Replacements in a minibinder against a STAS-like domain-containing protein

The target was a STAS-like domain-containing protein from Desulfovirgula thermocuniculi.

Target sequence: MRLFLGRYGPCLAGRALGREVRERIRETLAGSDRVILDFGGVEVASHGFCDEAFGKLAQEMGFSAFKRAVRFSNCSEDVAAVVRYALRERSRAVEGV

Starting binder sequence: MTEREVIRELRRLRRNADPGDTDEVYRVAFRLLRRFRRRNGVGSPRFRRVFRKYERKYREISR

The two are predicted to dock like this:
Amino acid sequence: MRLFLGRYGPCLAGRALGREVRERIRETLAGSDRVILDFGGVEVASHGFCDEAFGKLAQEMGFSAFKRAVRFSNCSEDVAAVVRYALRERSRAVEGV
Amino acid sequence: MTEREVIRELRRLRRNADPGDTDEVYRVAFRLLRRFRRRNGVGSPRFRRVFRKYERKYREISR
Repeated sequence: MRLFLGRYGPCLAGRALGREVRERIRETLAGSDRVILDFGGVEVASHGFCDEAFGKLAQEMGFSAFKRAVRFSNCSEDVAAVVRYALRERSRAVEGV
Repeated sequence: MTEREVIRELRRLRRNADPGDTDEVYRVAFRLLRRFRRRNGVGSPRFRRVFRKYERKYREISR
């Protein structure tokens, strides 16, 4: 199953949008064992968006399960870096809680 | 994206920003502008004014 994130515009920013995307991913995974997140058309993404959409979801699912179920595609280097940072930050937060 | 589309996107970002996300919005807005200029050149006088406005805001939040 493929989710096209460019439908939300070239800039993915804001925690409200991040929560909406998280719910879309969760819905997709309820009916499918994998989701491909297609970043075609996305120029930039904010840390807050990535934390809400991906960081918190990975924390909830478990990072191994998240990595098996969720694939990122068509990410620029900049977008990929922000996504990795958000996931890594949540990984450290789990250790501190 | 055209210059007009970029400027429209910047307005959308500010309009939709949660109060706690203002600095983040300016960071991402300036990143979009830098990417656009890198790909398309210095731009029109209007684009250059917008670029300098966001650059100034970015420097303020980066102090």

All structures were modelled, and their effects on binding were computed rather than measured.

1. The first mutant changed binder leucine 32 to methionine. Leu32, in helix 2, lay against the target's Cys11 and Glu43. The mutant was predicted to underperform the running best, still the starting design, and was dropped. It could not be placed reliably on the target, but a flexible, unbranched chain may fill this spot less well.

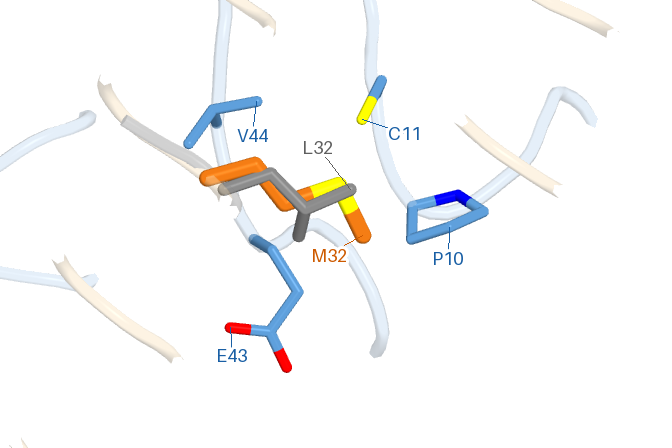
Leucine 32 to methionine near target Pro10, Cys11, Glu43 and Val44, with the old side chain gray, the new one orange and target residues blue. In every panel, a dashed line is a polar contact in that particular model; the discussion ignores those that don't recur across predictions.

2. Next came glutamate 24 to lysine, also in helix 2. Glu24 hydrogen-bonded to the target's Ser46 and the backbone of Gly48. Predicted binding was far worse, and the glutamate stayed. No dependable pose emerged; probably the site offers hydrogen-bond donors, which suit a carboxylate but not a positively charged amine.

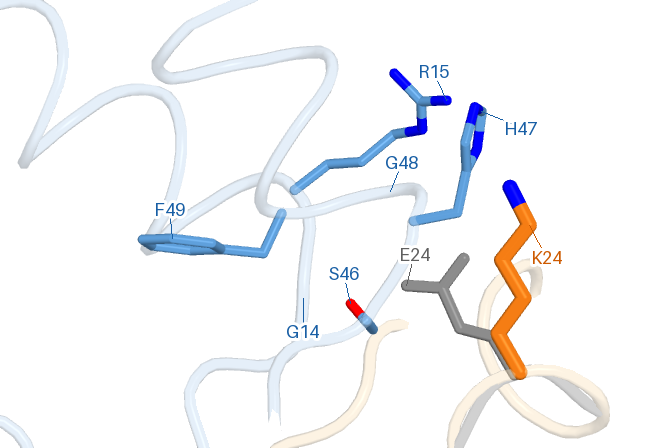
Glutamate 24 to lysine, overlaid on the earlier pose near target Gly14, Ser46 and Gly48.

3. Arginine 35 to asparagine replaced a helix 2 residue that salt-bridged to target Glu43 and Asp78 and hydrogen-bonded to the Glu43 backbone. It came out about level with the running best in the prediction and was not kept. Asn35 hardly reached the target, but binder Arg31 picked up a salt bridge to Asp78, which may have compensated.

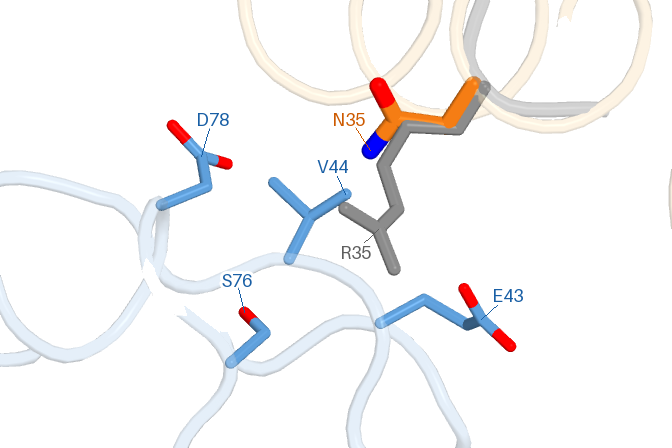
Arginine 35 to asparagine beside target Glu43, Val44 and Asp78.

4. Glutamate 24 to serine put a small hydroxyl in place of the carboxylate facing target Ser46 and Gly48. This mutant was expected to bind less readily than the running best and was discarded. Its placement was uncertain, but together with the lysine result it suggested that losing the acid was costly even without adding a positive charge.

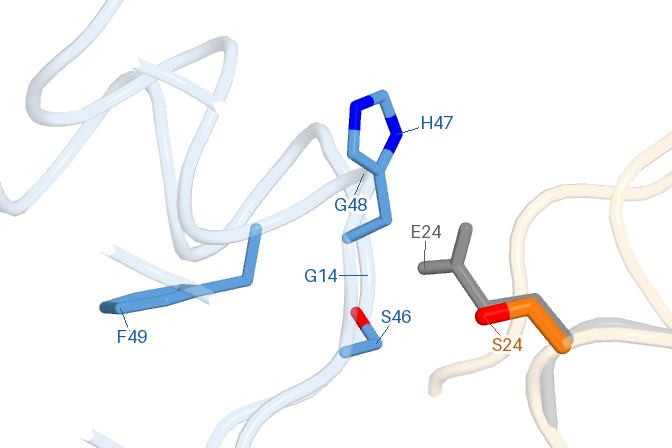
Glutamate 24 to serine near target Gly14, Ser46 and Gly48.

5. Valine 28 to alanine trimmed a helix 2 side chain resting on target Val44 and Ala45. The mutant was predicted to outbind the running best and took its place. Ala28 only grazed the target, and binder Glu9 and Leu32 stopped packing against Cys11. However, binder Arg12, Asp21 and Glu24 gained hydrogen bonds to the backbones of Tyr8, Ala16 and Gly14, respectively. The smaller residue probably let the binder settle into a better fit.

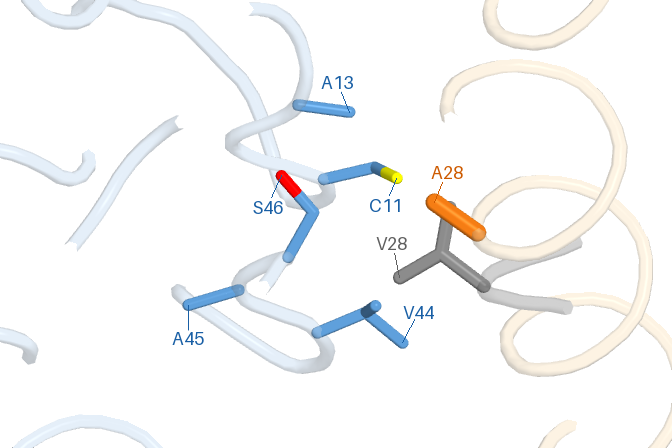
Valine 28 to alanine among target Cys11, Ala13, Val44 and Ala45.

6. Aspartate 23 to proline altered a helix 2 residue with no lasting contact to the target. The computed result was worse, so Asp23 remained. Proline made no steady contact either, leaving the interface contacts no help as an explanation. It may have strained the helix next to Glu24.

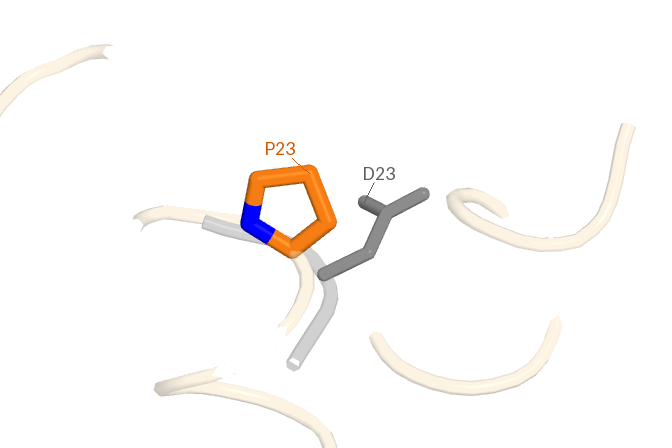
Aspartate 23 to proline, with no target residue close enough to draw.

7. This mutant combined aspartate 21 to serine with glutamate 24 to arginine. Asp21, in helix 2, lay against target Gly14 and Arg15 and hydrogen-bonded to the Arg15 and Ala16 backbone; Glu24 bonded to Ser46 and the backbones of Gly14, Gly48 and Phe49. The pair fell far behind the running best in the prediction, and neither was kept. The model found no convincing pose. Losing both carboxylates probably left backbone amides without partners, though the cost could not be divided between the replacements.

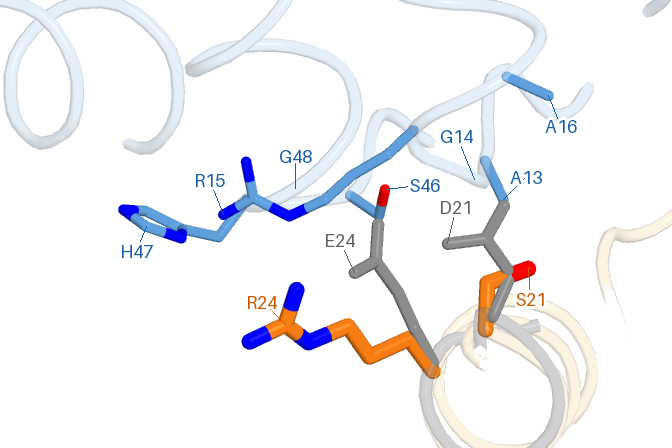
Aspartate 21 to serine and glutamate 24 to arginine, overlaid on the earlier pose near target Gly14, Arg15, Ala16 and Ser46.

8. Leucine 10 to isoleucine was paired with leucine 32 to phenylalanine. Leu10, in helix 1, had no steady target contact, while Leu32 now sat against target Pro10, Glu43 and Val44. The mutant was expected to bind more readily and became the running best. Ile10 stayed off the target, and Phe32 covered Pro10, Cys11 and Glu43. A broad ring plausibly suits that patch, but neither replacement was tried alone.

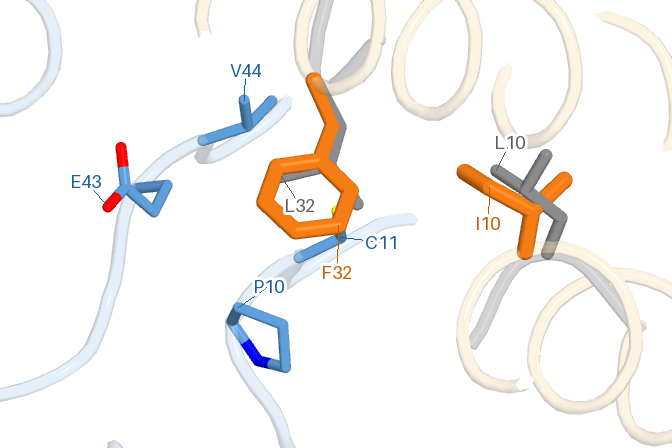
Leucine 32 to phenylalanine and leucine 10 to isoleucine, with target Pro10, Cys11, Glu43 and Val44.

9. Phenylalanine 32 to asparagine exchanged the ring over target Pro10, Cys11 and Glu43 for a small amide. The mutant was predicted to underperform the running best by a wide margin, and Phe32 stayed. No reliable complex was obtained. Taken with methionine, this suggested that the site prefers a bulky, shape-defined nonpolar group.

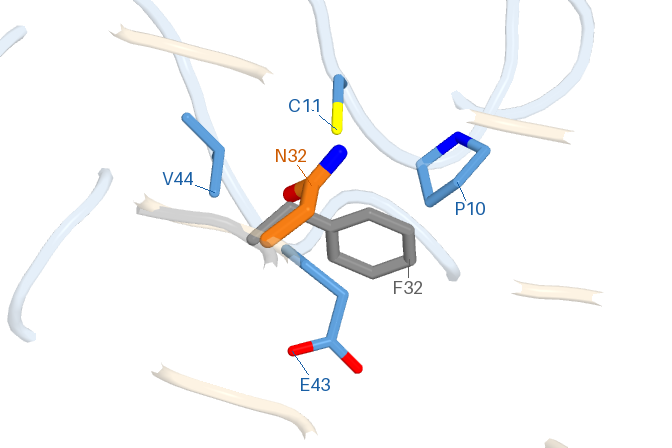
Phenylalanine 32 to asparagine, overlaid on the earlier pose near target Pro10, Cys11, Glu43 and Val44.

10. Glutamate 24 to aspartate shortened the acid that bonded to target Ser46 and the Gly14 and Gly48 backbones. Predicted binding was better, making this the running best. Asp24 kept those hydrogen bonds, and binder Phe32 now also reached Val44. Unlike lysine, serine or arginine, aspartate preserved the carboxylate, and its shorter tether probably held it in place with less lost freedom.

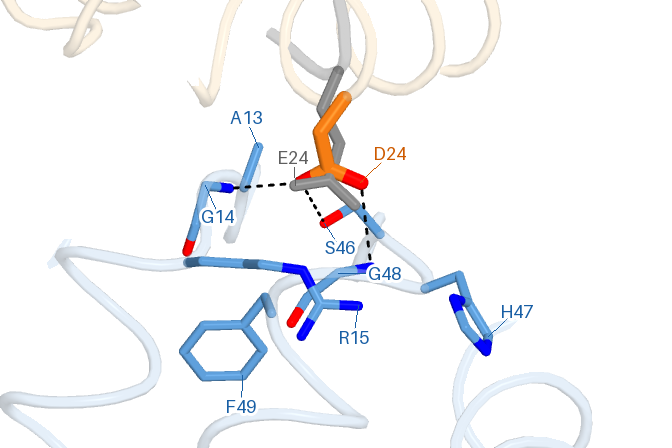
Glutamate 24 to aspartate among target Gly14, Ser46 and Gly48.

11. Glutamate 9 to asparagine changed a helix 1 residue leaning on target Pro10. The prediction put it roughly level with the running best, and it was not adopted. Asn9 still touched Pro10; binder Leu13 gained contact with Ala13, while Arg12 lost its bond to the Tyr8 backbone. The charge at position 9 seemed to matter little.

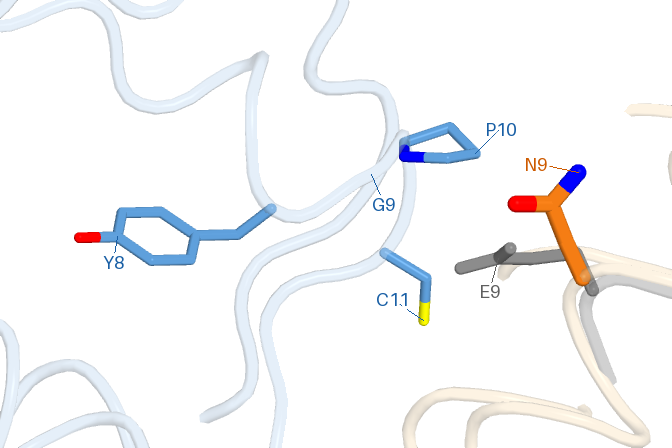
Glutamate 9 to asparagine beside target Tyr8, Pro10 and Cys11.

12. Aspartate 18 to proline fell in the loop between helices 1 and 2, where Asp18 only brushed target Ala16 and Arg19. The mutant was expected to bind more readily and became the running best. Pro18 settled against Ala16, and binder Asp24 now packed against Gly14. The ring probably supplied a small nonpolar contact while stiffening the loop.

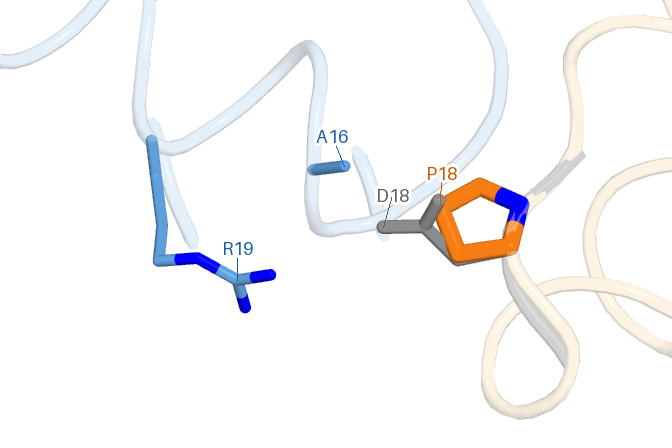
Aspartate 18 to proline near target Ala16 and Arg19.

13. Phenylalanine 30 to tyrosine added a hydroxyl to a helix 2 residue that made no persistent target contact. It was predicted to track the running best closely and was left out. Tyr30 also stayed clear of the target, so the hydroxyl presumably had nothing there to engage.

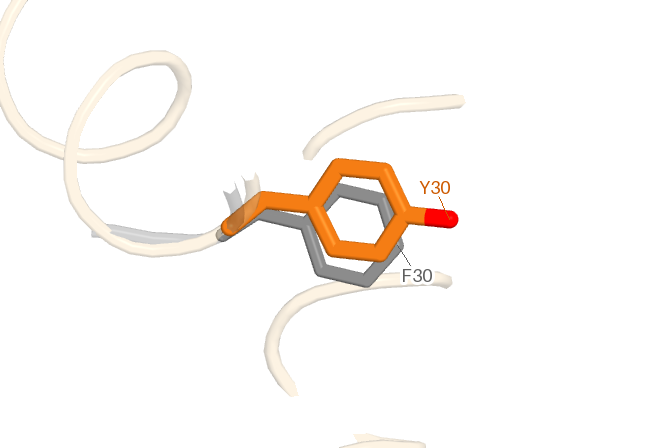
Phenylalanine 30 to tyrosine, with no target residue within drawing range.

14. Valine 25 to alanine cut back the helix 2 side chain that rested on target Ala13. Computed binding was far worse, and the valine was retained. Ala25 scarcely reached Ala13. In contrast to position 28, the valine's branched methyls were apparently needed here to fill the space between the chains.

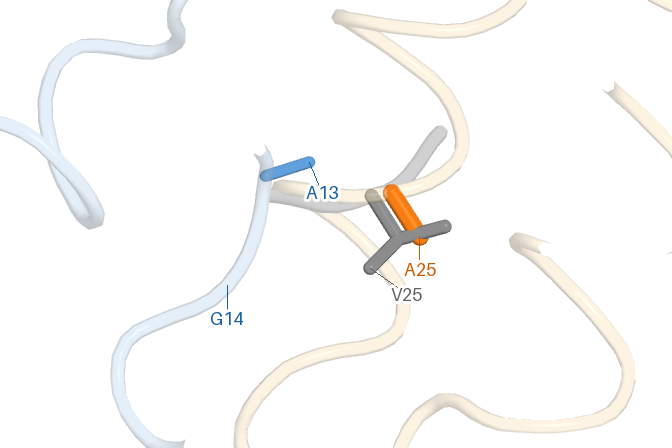
Valine 25 to alanine opposite target Ala13 and Gly14.

15. Lysine 53 to glutamate reversed a charge in helix 3, at a position with no steady target contact. It came out about even with the running best in the prediction and was not carried forward. Glu53 likewise found no partner on the target, and was probably too distant for its charge to matter.

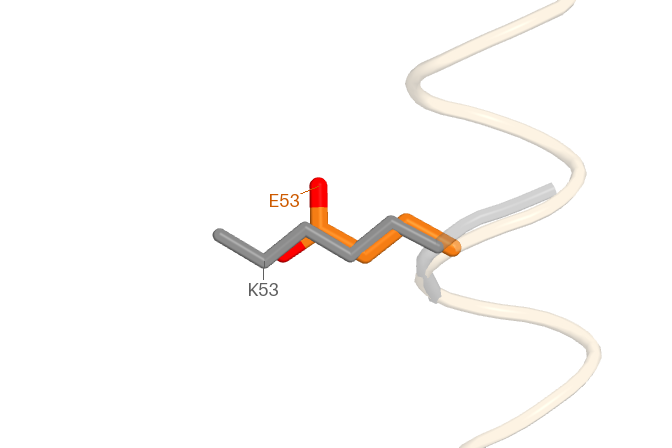
Lysine 53 to glutamate, with no target residue near enough to show.

16. Valine 25 to glycine removed the side chain against target Ala13 altogether. The mutant was expected to bind far less readily than the running best and was dropped. Gly25 made no lasting contact. Binder Asp24 gained a bond to the His47 backbone and Ala28 met Ser46, but Arg12 lost its bond to Tyr8, and Pro18 and Asp21 lost their holds on Ala16. As with alanine, missing bulk was the likely cause, perhaps compounded by a looser helix.

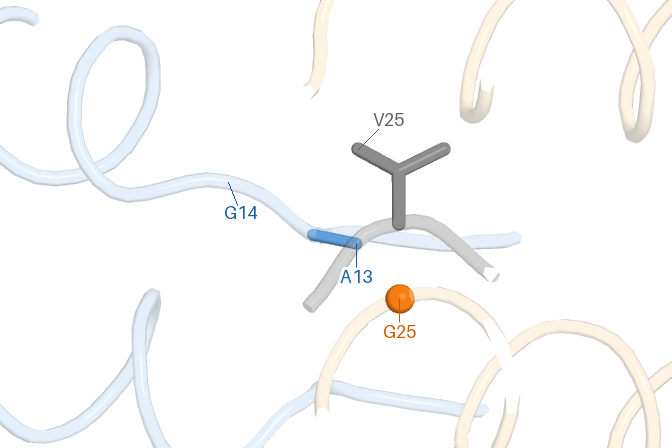
Valine 25 to glycine opposite target Ala13 and Gly14.

17. Aspartate 21 to glutamine put a longer, neutral chain where Asp21 lay against target Gly14 and Arg15 and bonded to the Arg15 and Ala16 backbone. It was predicted to underperform the running best badly, and Asp21 stayed. Gln21 held on only to Arg15. Binder Pro18 left Ala16, Arg12 lost Tyr8 and Asp24 stopped packing against Gly14, although Ala28 gained Ser46 and Arg31 bridged to Asp78. A short carboxylate probably fits these backbone amides best, consistent with the double mutant containing serine here.

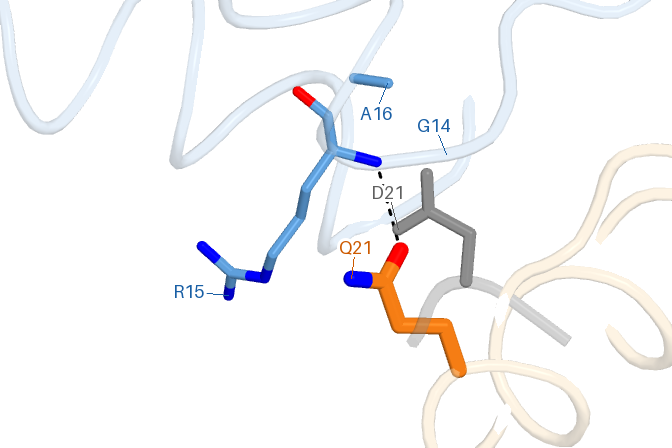
Aspartate 21 to glutamine beside target Gly14, Arg15 and Ala16.

The best design overall was mutant 12, carrying Ile10, Pro18, Asp24, Ala28 and Phe32. Its interface was modelled with confidence, and it was predicted to bind far better than the starting design.

Final binder sequence: MTEREVIREIRRLRRNAPPGDTDDVYRAAFRFLRRFRRRNGVGSPRFRRVFRKYERKYREISR

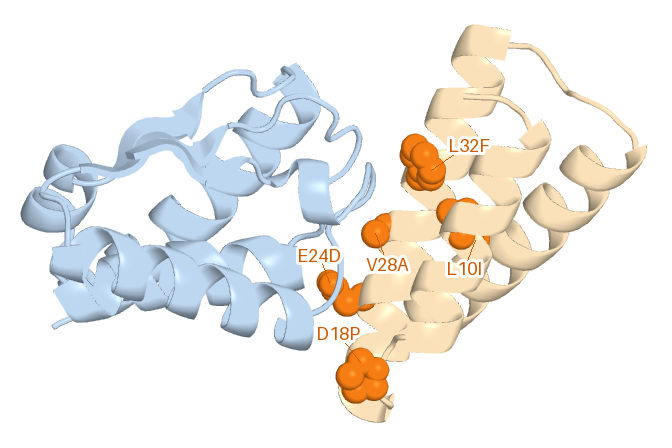
The final complex, with the target pale blue, the binder pale orange and side chains differing from the start as orange spheres.

The predictions favored short acids at binder positions 21 and 24, the first against the target's Arg15 and Ala16 backbone, the second bonding to Gly14, Ser46 and Gly48. Around them they favored valine at 25 against Ala13, a small residue at 28, and loop proline at 18 against Ala16. Position 32 called for a bulky nonpolar group over Pro10, Cys11, Glu43 and Val44, although phenylalanine's advantage over leucine was seen only alongside Ile10. Binder Arg35 and Arg39 paired with the target's acidic Glu43, and Arg35 also with Asp78, but Arg35 proved replaceable when tested, as did the residues at 9, 30 and 53. The predictions argued against losing the acid at 21 or 24, especially for a positive charge at 24, and against shrinking Val25, placing proline at 23, or using methionine or asparagine at 32.